# Designing a minibinder against proteasome assembly chaperone 3

The target is proteasome assembly chaperone 3 from Chironomidae, the non-biting midges, and the sequence used may cover only one domain. Its binding site is a face of β-strands bordered by loops.

Target sequence: MPTNNEAFEYLEAFEISGEHTEFVVQKFQNRTLIIITQFNKIGNFYTVKNQVFNDQNALASRSTQIFDIQQKFGPQSIEIEGAVRYLMNFIDTSHEILISLSLKNPEEIEKEILDKIKDVLTKISVLMK

Starting minibinder, 91 residues: MALRVFDRLLKRLFGIDVEDFERMSDKELKKRLKEIDYSEHDLEDLFEILEELLEEAREELEAQGMTEEDEEKLEGKENMIDNVFEYYGER

Predicted structure:
């Protein structure tokens, strides 16, 4: 029975600053799904496109990444969108990213929490390579 | 493709296990979906994304040699998405 022929899949949960935080990453054919939730639900979705890769501009191989981030679901939040923009620097964005960042306190995101989430995504990025 | 990740996604969005959905009557489904208040959300983009993800999963499974069990699982998820979309689109 072939049980290990799936694309990359990551499912783990951690306690981040006292909050149960689940990480789900699944590669699909044309995009990568990322779900990070602290309350067992999905409160938003964003699509993220890296303009360097999507424009196919070889001259834009500079170190600065420019992301086109569009909210597809959920209430508008400058704080969550900013966190998404920050986190996308730490994962492969050569394909479109579909990400949900569902934090318990979305109006006040502590830097410590965001940095710990970044550390987990950095680990996942290494595992994906 | 890990269809279990997709099942987890549907449960977190709609609070319904795909396995339980297949046993639900229309009345039971509507009762469960009433308890999830998406009344102030525009869900069309979300459902388009869900359908695109499911099609990508289907294409991956076809490339790997899709089994009859895989087809049944995909159809179940398609049916759930369609019924949930119909419920919210007809409100």
């Amino acid at each position: 029975m072939p049980t290990n022929n799936e694309a990359f899949e990551y499912l783990e949960a951690f306690e981040i600053s006292g909050e149960h935080t689940e990480f789900v990453v699944q590669k699909f054919q044309n995009r990568t799904l990322i779900i990070i939730t602290q309350f067992n639900k999905i409160g938003n979705f964003y699509t993220v496109k890296n303009q360097v890769f999507n424009d196919q501009n070889a001259l834009a191989s500079r170190s600065t990444q420019i992301f086109d981030i569009q909210q597809k679901f959920g209430p508008q939040s400058i704080e969550i969108e900013g966190a998404v923009r920050y986190l996308m620097n730490f994962i492969d964005t050569s394909h479109e990213i579909l990400i949900s960042l569902s934090l318990k306190n979305p109006e006040e995101i502590e830097k410590e929490i965001l940095d710990k989430i970044k550390d987990v995504l950095t680990k996942i990025s290494v595992l994906m390579k | 493709m890990a269809l279990r990740v997709f099942d987890r996604l549907l449960k977190r969005l709609f609070g319904i296990d795909v396995e339980d959905f297949e046993r639900m009557s229309d009345k039971e489904l509507k009762k469960r979906l009433k308890e999830i208040d998406y009344s102030e959300h525009d869900l069309e983009d979300l459902f388009e994304i869900l359908e695109e993800l499911l099609e990508e999963a289907r294409e991956e499974l076809e490339a790997q040699g899709m089994t009859e069990e895989d087809e049944e699982k995909l159809e179940g998820k398609e049916n759930m998405i369609d019924n949930v979309f119909e419920y919210y689109g007809e409100r």

The binder meets the site mainly through helices 1 and 4. Each trial mutates the template, meaning the best design so far. All structures and binding effects described here are computed, and none is measured. Mutations arrive in threes, so an outcome belongs to the whole set and any explanation is an inference.

## Trial 1: L9A, E56K, E59M

How do these mutations affect recognition of the target? Predicted recognition suffers badly, and the template stays.

The variant has no reliable placement, so only the old contacts offer clues. In helix 1, Leu9 rests against target Ile35 and Phe45, which alanine may be too short to reach. In helix 4, Glu56 forms a salt bridge with target Arg31, which lysine would tend to repel. Glu59 only grazes target Gln29.

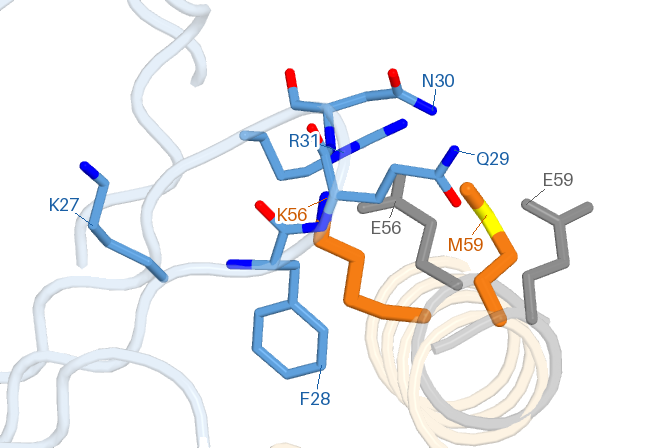
E56K and E59M near target Phe28, Gln29 and Arg31, with the variant laid onto the earlier pose (old side chains gray, new ones orange, target residues blue). In every panel, a dashed line is a polar contact in that particular model; some don't hold up in repeat predictions, and the text doesn't count them.

## Trial 2: A2P, R12L, E72K

Would swapping the template for this variant improve our hit? Yes, a large improvement is predicted, and all three mutations carry forward into a new template.

Leu12 in helix 1 gives up arginine's salt bridge to target Glu22. It keeps contact with target Asn40, Lys41 and Ile42, adds Thr37, and makes a backbone hydrogen bond with Ile42. A compact nonpolar side chain may settle better here. Near the binder's N-terminus, Pro2 meets target Phe28, while binder Arg8 gains a hydrogen bond to target Asn40. Position 72, in helix 5, has no lasting target contact before or after.

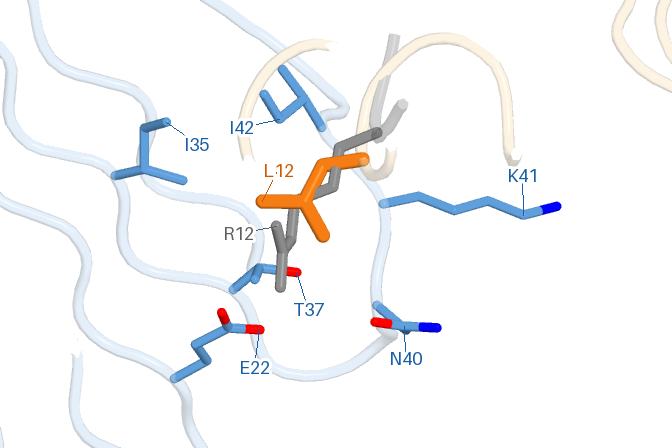
R12L beside target Glu22, Thr37, Asn40, Lys41 and Ile42.

## Trial 3: V5Q, L9I, E52D

Do these mutations tighten or loosen the modelled complex? They loosen it considerably, so the template is kept.

Gln5 brings a polar group into helix 1 and loses valine's contact with target Leu11. Ile9 trades target Phe45 for Leu33, and binder Leu12 loses its backbone hydrogen bond. Asp52 still pairs with target Arg31, so a poorer fit of helix 1 seems the likelier cause.

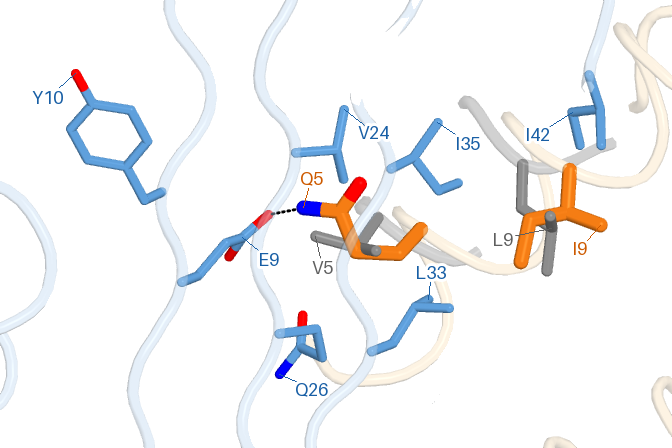
V5Q and L9I among target Val24, Gln26, Leu33 and Ile35.

## Trial 4: L13V, Y38W, E60R

Would this set be a step backward? Yes, predicted binding worsens greatly, and the template stands.

In a binder loop, Tyr38 lies against target Phe73, a contact the bulkier tryptophan fails to hold. Val13 still reaches target Ile42, but binder Leu9 loses target Phe45 and Leu12 loses its packing against Ile42. Arg60 moves from target Ala7 to hydrogen-bond with the backbone of Lys27 and Phe28, apparently too little compensation.

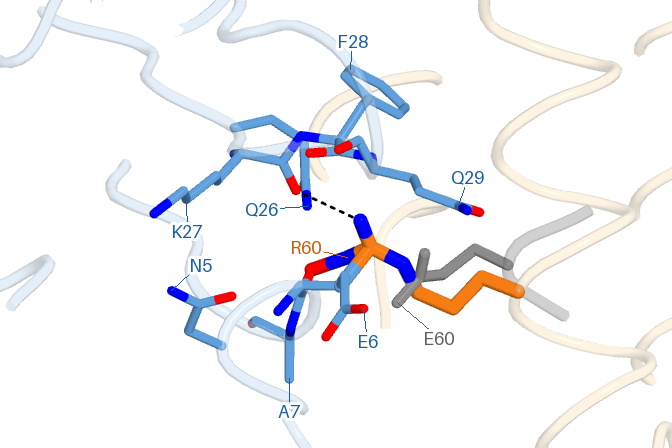
E60R near target Ala7, Lys27 and Phe28.

## Trial 5: L12Y, L53M, E56I

What happens to recognition with these mutations? It is predicted to fall sharply, leaving the template in place.

No dependable binding arrangement emerges. Tyrosine may crowd the space Leu12 occupies beside target Thr37 and Ile42. Isoleucine cannot keep Glu56's salt bridge to target Arg31, and methionine puts a more flexible chain where Leu53 meets target Phe28, Leu33 and Leu98.

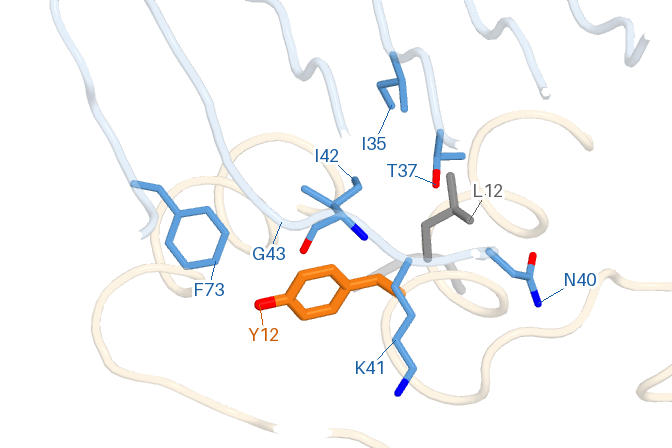
L12Y near target Thr37, Asn40 and Ile42, with the variant laid onto the earlier pose.

## Trial 6: L9I, L53I, E59G

Would this variant make a better hit than the template? No, it is a predicted setback and is set aside.

Ile9 keeps target Ile35 but loses Phe45, and Ile53 keeps target Leu33 and Leu98 but loses Phe28. Isoleucine branches closer to the backbone than leucine, which may put these rings out of reach. Gly59 removes only a faint contact, though glycine can destabilise a helix.

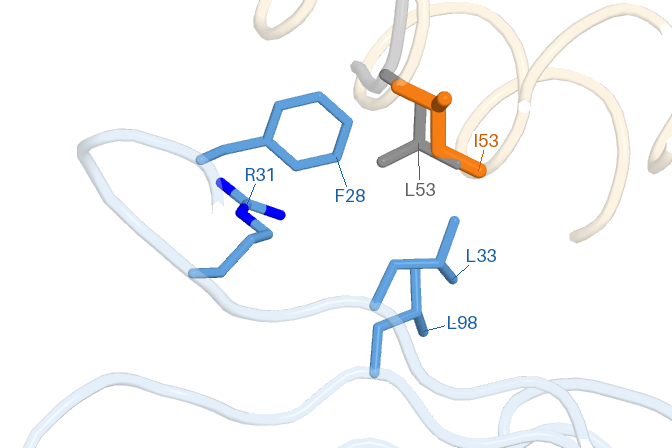
L53I among target Phe28, Leu33 and Leu98.

## Trial 7: M1K, L12V, D45I

In the model, is the complex tighter or looser with these mutations? Neither; it holds about as well, and the template is retained.

Val12 shifts toward target Glu22, Val24 and Ile35, keeps Thr37, and makes its backbone hydrogen bond with Lys41. Ile45 adds target Phe73 to its contact with Lys72, while position 1 remains marginal. These gains may offset binder Val5 losing target Leu11 and Val24.

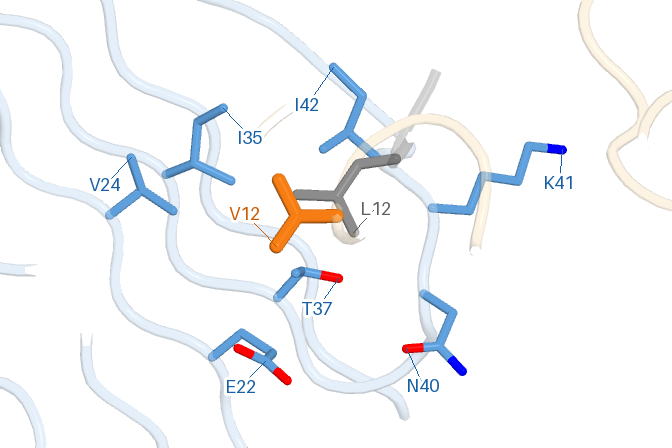
L12V beside target Glu22, Val24, Ile35 and Thr37.

## Trial 8: L12S, L13F, A57I

Do these mutations set the binder back? Yes, predicted binding is much worse, so none is kept.

Small, polar Ser12 retains target Ile42 and the backbone hydrogen bond, but loses Thr37, Asn40 and Lys41. Phe13 adds target Phe45, and Ile57 makes fuller contact with target Phe28. Extra bulk at those positions does not seem to make up for the missing leucine.

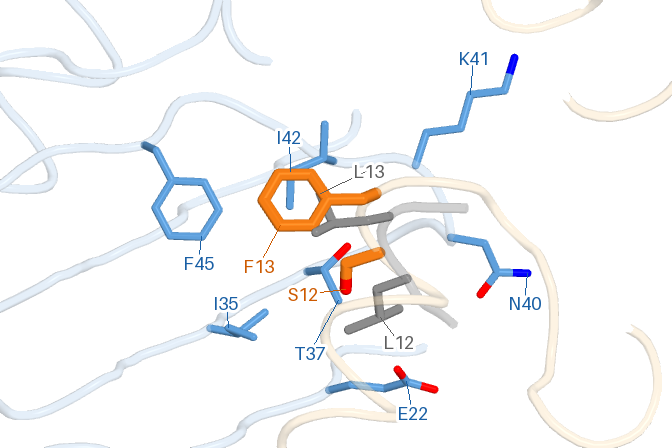
L12S and L13F near target Thr37, Ile42 and Phe45.

## Trial 9: L12D, L53M, E56A

How well does this variant recognise the target? Far less well, by prediction, and the template stays.

The binder shifts position. Asp12 replaces leucine's packing with hydrogen bonds to target Thr37, Ser100 and Ser102, which may not repay the cost of removing water from a charge. Ala56 loses the salt bridge to target Arg31. Met53 keeps leucine's partners, making it the least likely cause.

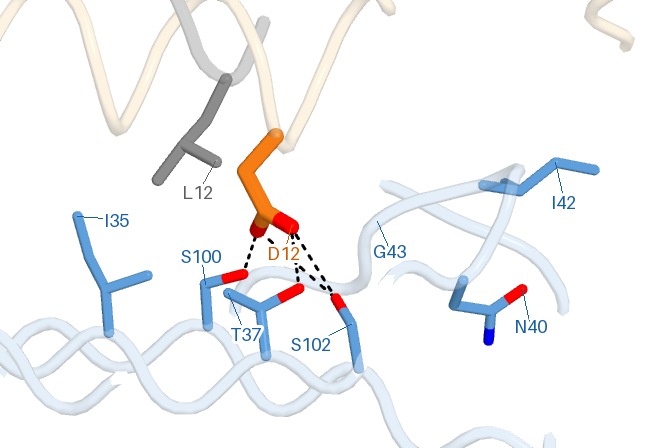
L12D near target Thr37, Gly43, Ser100 and Ser102.

## Trial 10: D45A, E52D, L53K

Would adopting this variant improve on the template? No, the prediction is a large setback, and it is dropped.

The model cannot place it convincingly. Lys53 would put a positive charge among target Phe28, Leu33 and Leu98, near Arg31, which looks the most costly change. Ala45 shortens a side chain that touches target Lys72, and Asp52 shortens a salt-bridge partner of Arg31.

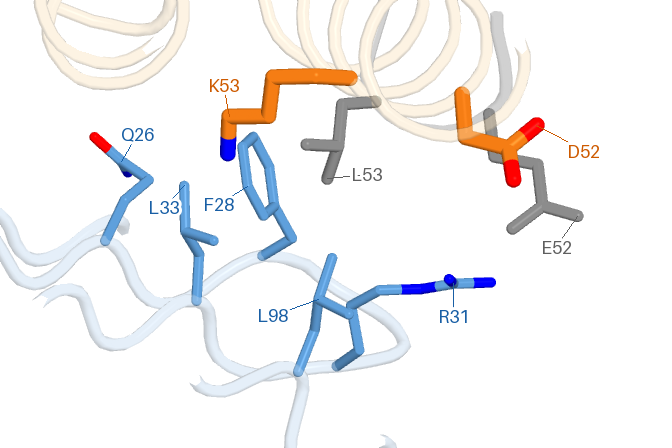
L53K and E52D near target Phe28, Arg31 and Leu98, with the variant laid onto the earlier pose.

## Trial 11: R8N, Y38V, E56W

Does this set tighten or loosen the computed complex? It loosens it greatly, and the template remains.

Asn8 loses arginine's salt bridge to target Glu22 and hydrogen bond to Asn40. Val38 no longer holds target Phe73. Trp56 lies against target Phe28, Arg31 and Leu98 but cannot form a salt bridge. Binder Glu59 now pairs with Arg31, apparently without covering these losses.

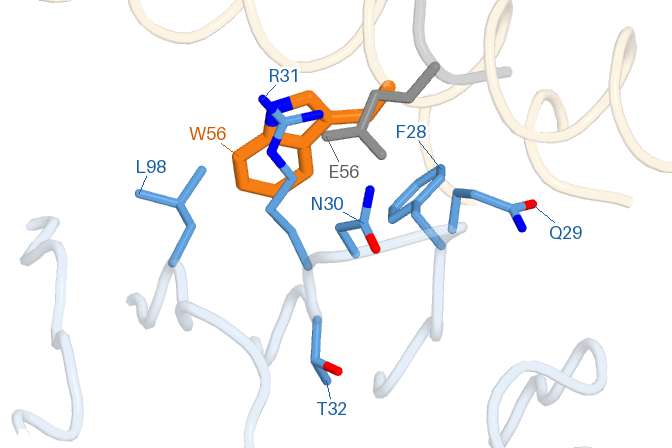
E56W beside target Phe28, Arg31 and Leu98.

## Trial 12: L12I, E56Q, A57E

Is this variant a step backward? Yes, a long one in predicted binding, so the template is kept.

The binder moves, and Ile12 exchanges target Thr37 and Asn40 for Ile35. Neutral Gln56 loses the bridge to target Arg31, and Glu57 finds no stable partner. Binder Leu9 and Ile49 both leave target Phe45. Binder Asp45 and Glu48 gain salt bridges, which seem a poor exchange.

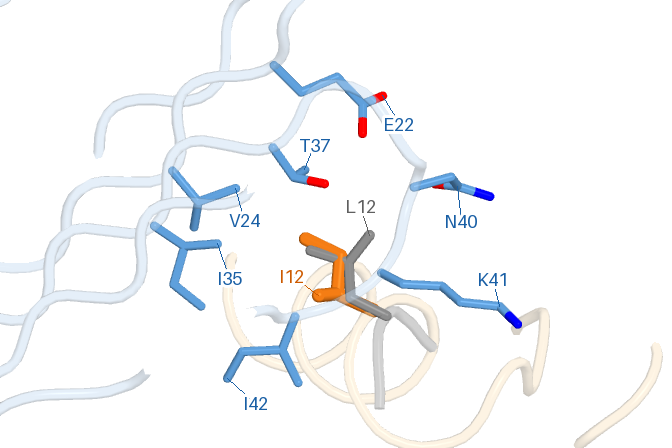
L12I near target Ile35, Thr37, Lys41 and Ile42.

## Trial 13: E52A, L53F, E60T

What do these mutations do to recognition? Predicted recognition looks essentially the same, and the template is unchanged.

Phe53 keeps target Phe28 and Leu33 and trades Leu98 for Gln26, suggesting room for an aromatic ring. Ala52 gives up its bridge to target Arg31, and Thr60 only brushes target Ala7 and nearby residues. That bridge may be dispensable while Glu56 remains, or the ring may compensate.

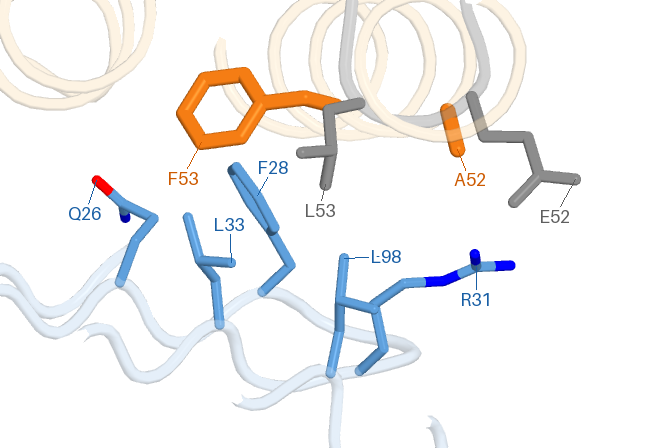
L53F and E52A near target Gln26, Phe28, Arg31 and Leu33.

## Trial 14: E52K, L53E, E56R

Would switching to this variant give a better hit? No, it is predicted to be far worse and is discarded.

Both acids that pair with target Arg31 become basic. Lys52 sits close to that like charge, while Arg56 loses the contact. Glu53 hydrogen-bonds to target Gln26 but leaves Leu33 and Leu98. The binder shifts, plausibly because both charge pairing and nonpolar packing are disrupted.

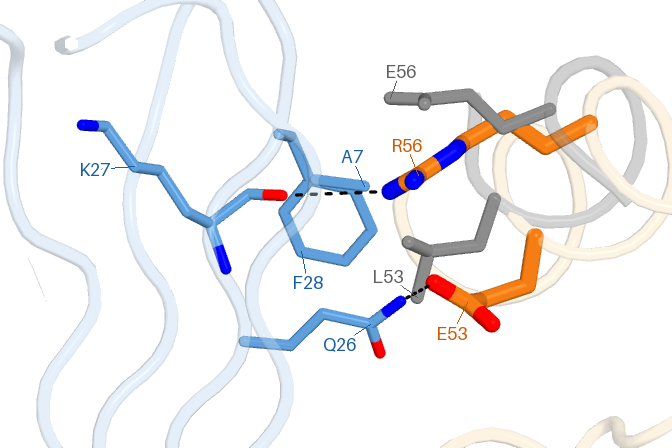
E56R and L53E near target Ala7, Gln26 and Phe28, with the old binder laid onto the new pose.

## Trial 15: V5A, L12I, D42H

Is the modelled complex tightened or loosened here? It is loosened, so the template stays.

Ala5 loses target Leu11 and Val24, as the start of helix 1 gains backbone hydrogen bonds to target Glu9. Ile12 touches only target Lys41 and Ile42. In helix 4, His42 retains little of aspartate's contact with target Phe73. Thinner packing on both helices may explain the decline.

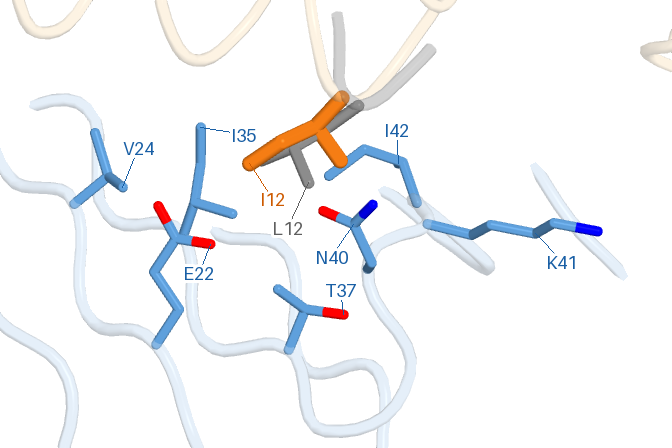
L12I beside target Thr37, Asn40, Lys41 and Ile42.

## Trial 16: L12Q, L13I, E56Q

Would these mutations move the design backward? Yes, predicted binding drops steeply, and none carries forward.

The binder slides, with Gln12 hydrogen-bonding to target Ser100 and Gly43, and Ile13 leaving target Ile42 for Phe45 and Phe73. Gln56 replaces the bridge to target Arg31 with hydrogen bonds to Gln29 and Asn30. As in trial 9, a polar residue at 12 and a neutral one at 56 accompany a displaced binder.

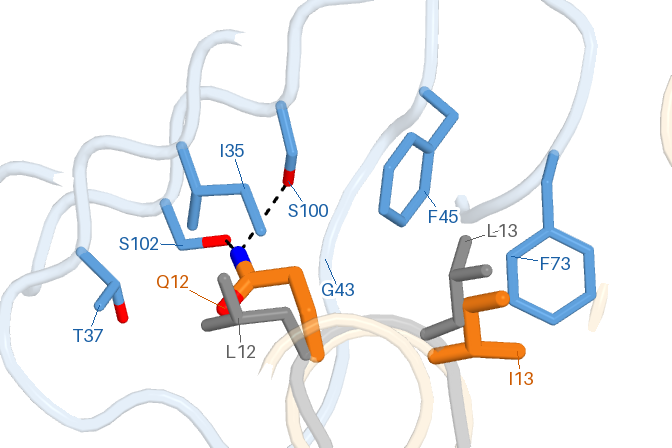
L12Q and L13I near target Gly43, Phe45, Phe73 and Ser100, with the old binder laid onto the new pose.

## Trial 17: D42E, E55Q, E56D

How does recognition respond to these mutations? It is predicted to improve, and the variant becomes the template.

Asp56 keeps both target Phe28 and the bridge to Arg31, Glu42 still meets target Phe73, and position 55 stays clear of the target. Binder Glu60 gains hydrogen bonds to target Gln29, perhaps because the shorter acid lets helix 4 sit closer. However, helix 1 loses contacts with target Leu11 and Val24, so the contacts only partly explain the gain.

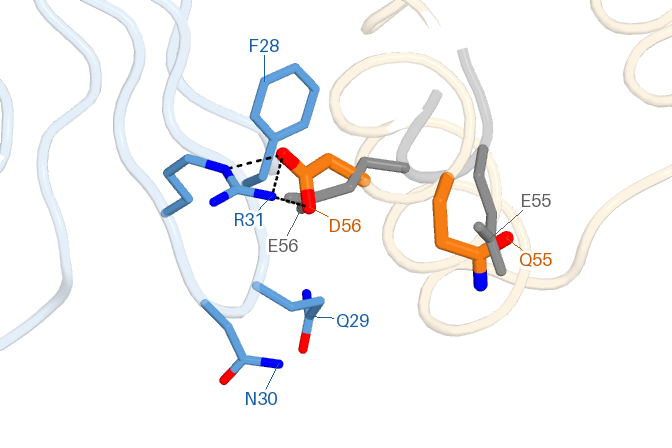
E56D and E55Q near target Phe28, Gln29 and Arg31.

## Trial 18: L9A, L43A, E59N

Would replacing the template with this variant improve our hit? No, it is a predicted setback, and the template stands.

Ala9 only skims target Ile35, which leucine contacts firmly, and binder Glu60 loses its hydrogen bond to the backbone of target Gln29. Position 43 has no lasting target contact either way, and position 59 stays peripheral. Lost packing at 9 is a plausible cause, though Ala43 might also weaken the binder's fold.

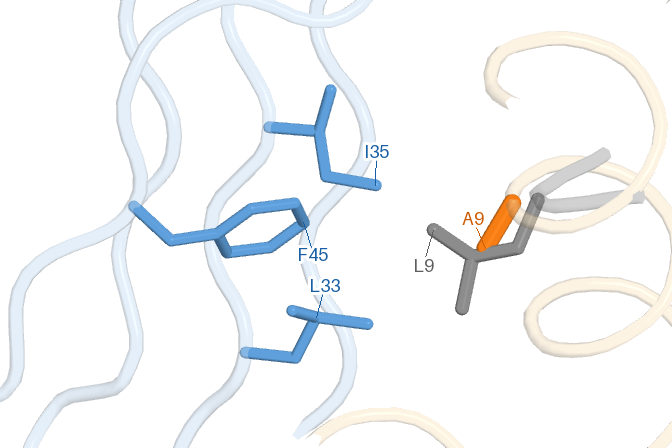
L9A near target Leu33, Ile35 and Phe45.

## What this target wants from a binder

The best design comes from trial 17 and carries A2P, R12L, E72K, D42E, E55Q and E56D. It is predicted to bind far better than the starting design, with a confidently modelled interface.

Final sequence: MPLRVFDRLLKLLFGIDVEDFERMSDKELKKRLKEIDYSEHELEDLFEILEELLQDAREELEAQGMTEEDEKKLEGKENMIDNVFEYYGER

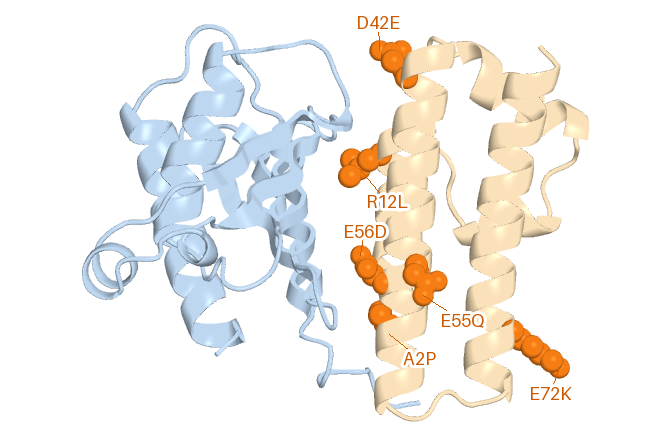
The final complex, with the target pale blue, the binder pale orange and side chains that differ from the start as orange spheres.

On helix 1, the predictions favor leucine at 9 against target Ile35, and leucines at 12 and 13 beside target Ile42. Valine at 12 appears tolerable, whereas variants with isoleucine, tyrosine or a polar residue there all fare worse. Arg4 and Arg8 complement target Glu9 and Glu22.

On helix 4, they favor a sizeable nonpolar residue at 53, leucine or possibly phenylalanine, facing target Leu33. They also favor an acid at 56 to pair with target Arg31, since every variant lacking one has much weaker predicted binding. The acid at 52 looks less essential. Ile49 covers target Phe45, Glu60 hydrogen-bonds to target Gln29, and Glu42 and Leu46 join the loop's Tyr38 around target Phe73.

With no mutation tested alone, the predictions tentatively argue against charge at 12 or 53, basic residues facing target Arg31, shrinking Leu9 and replacing Tyr38. New polar contacts seldom appear to make up for lost nonpolar packing.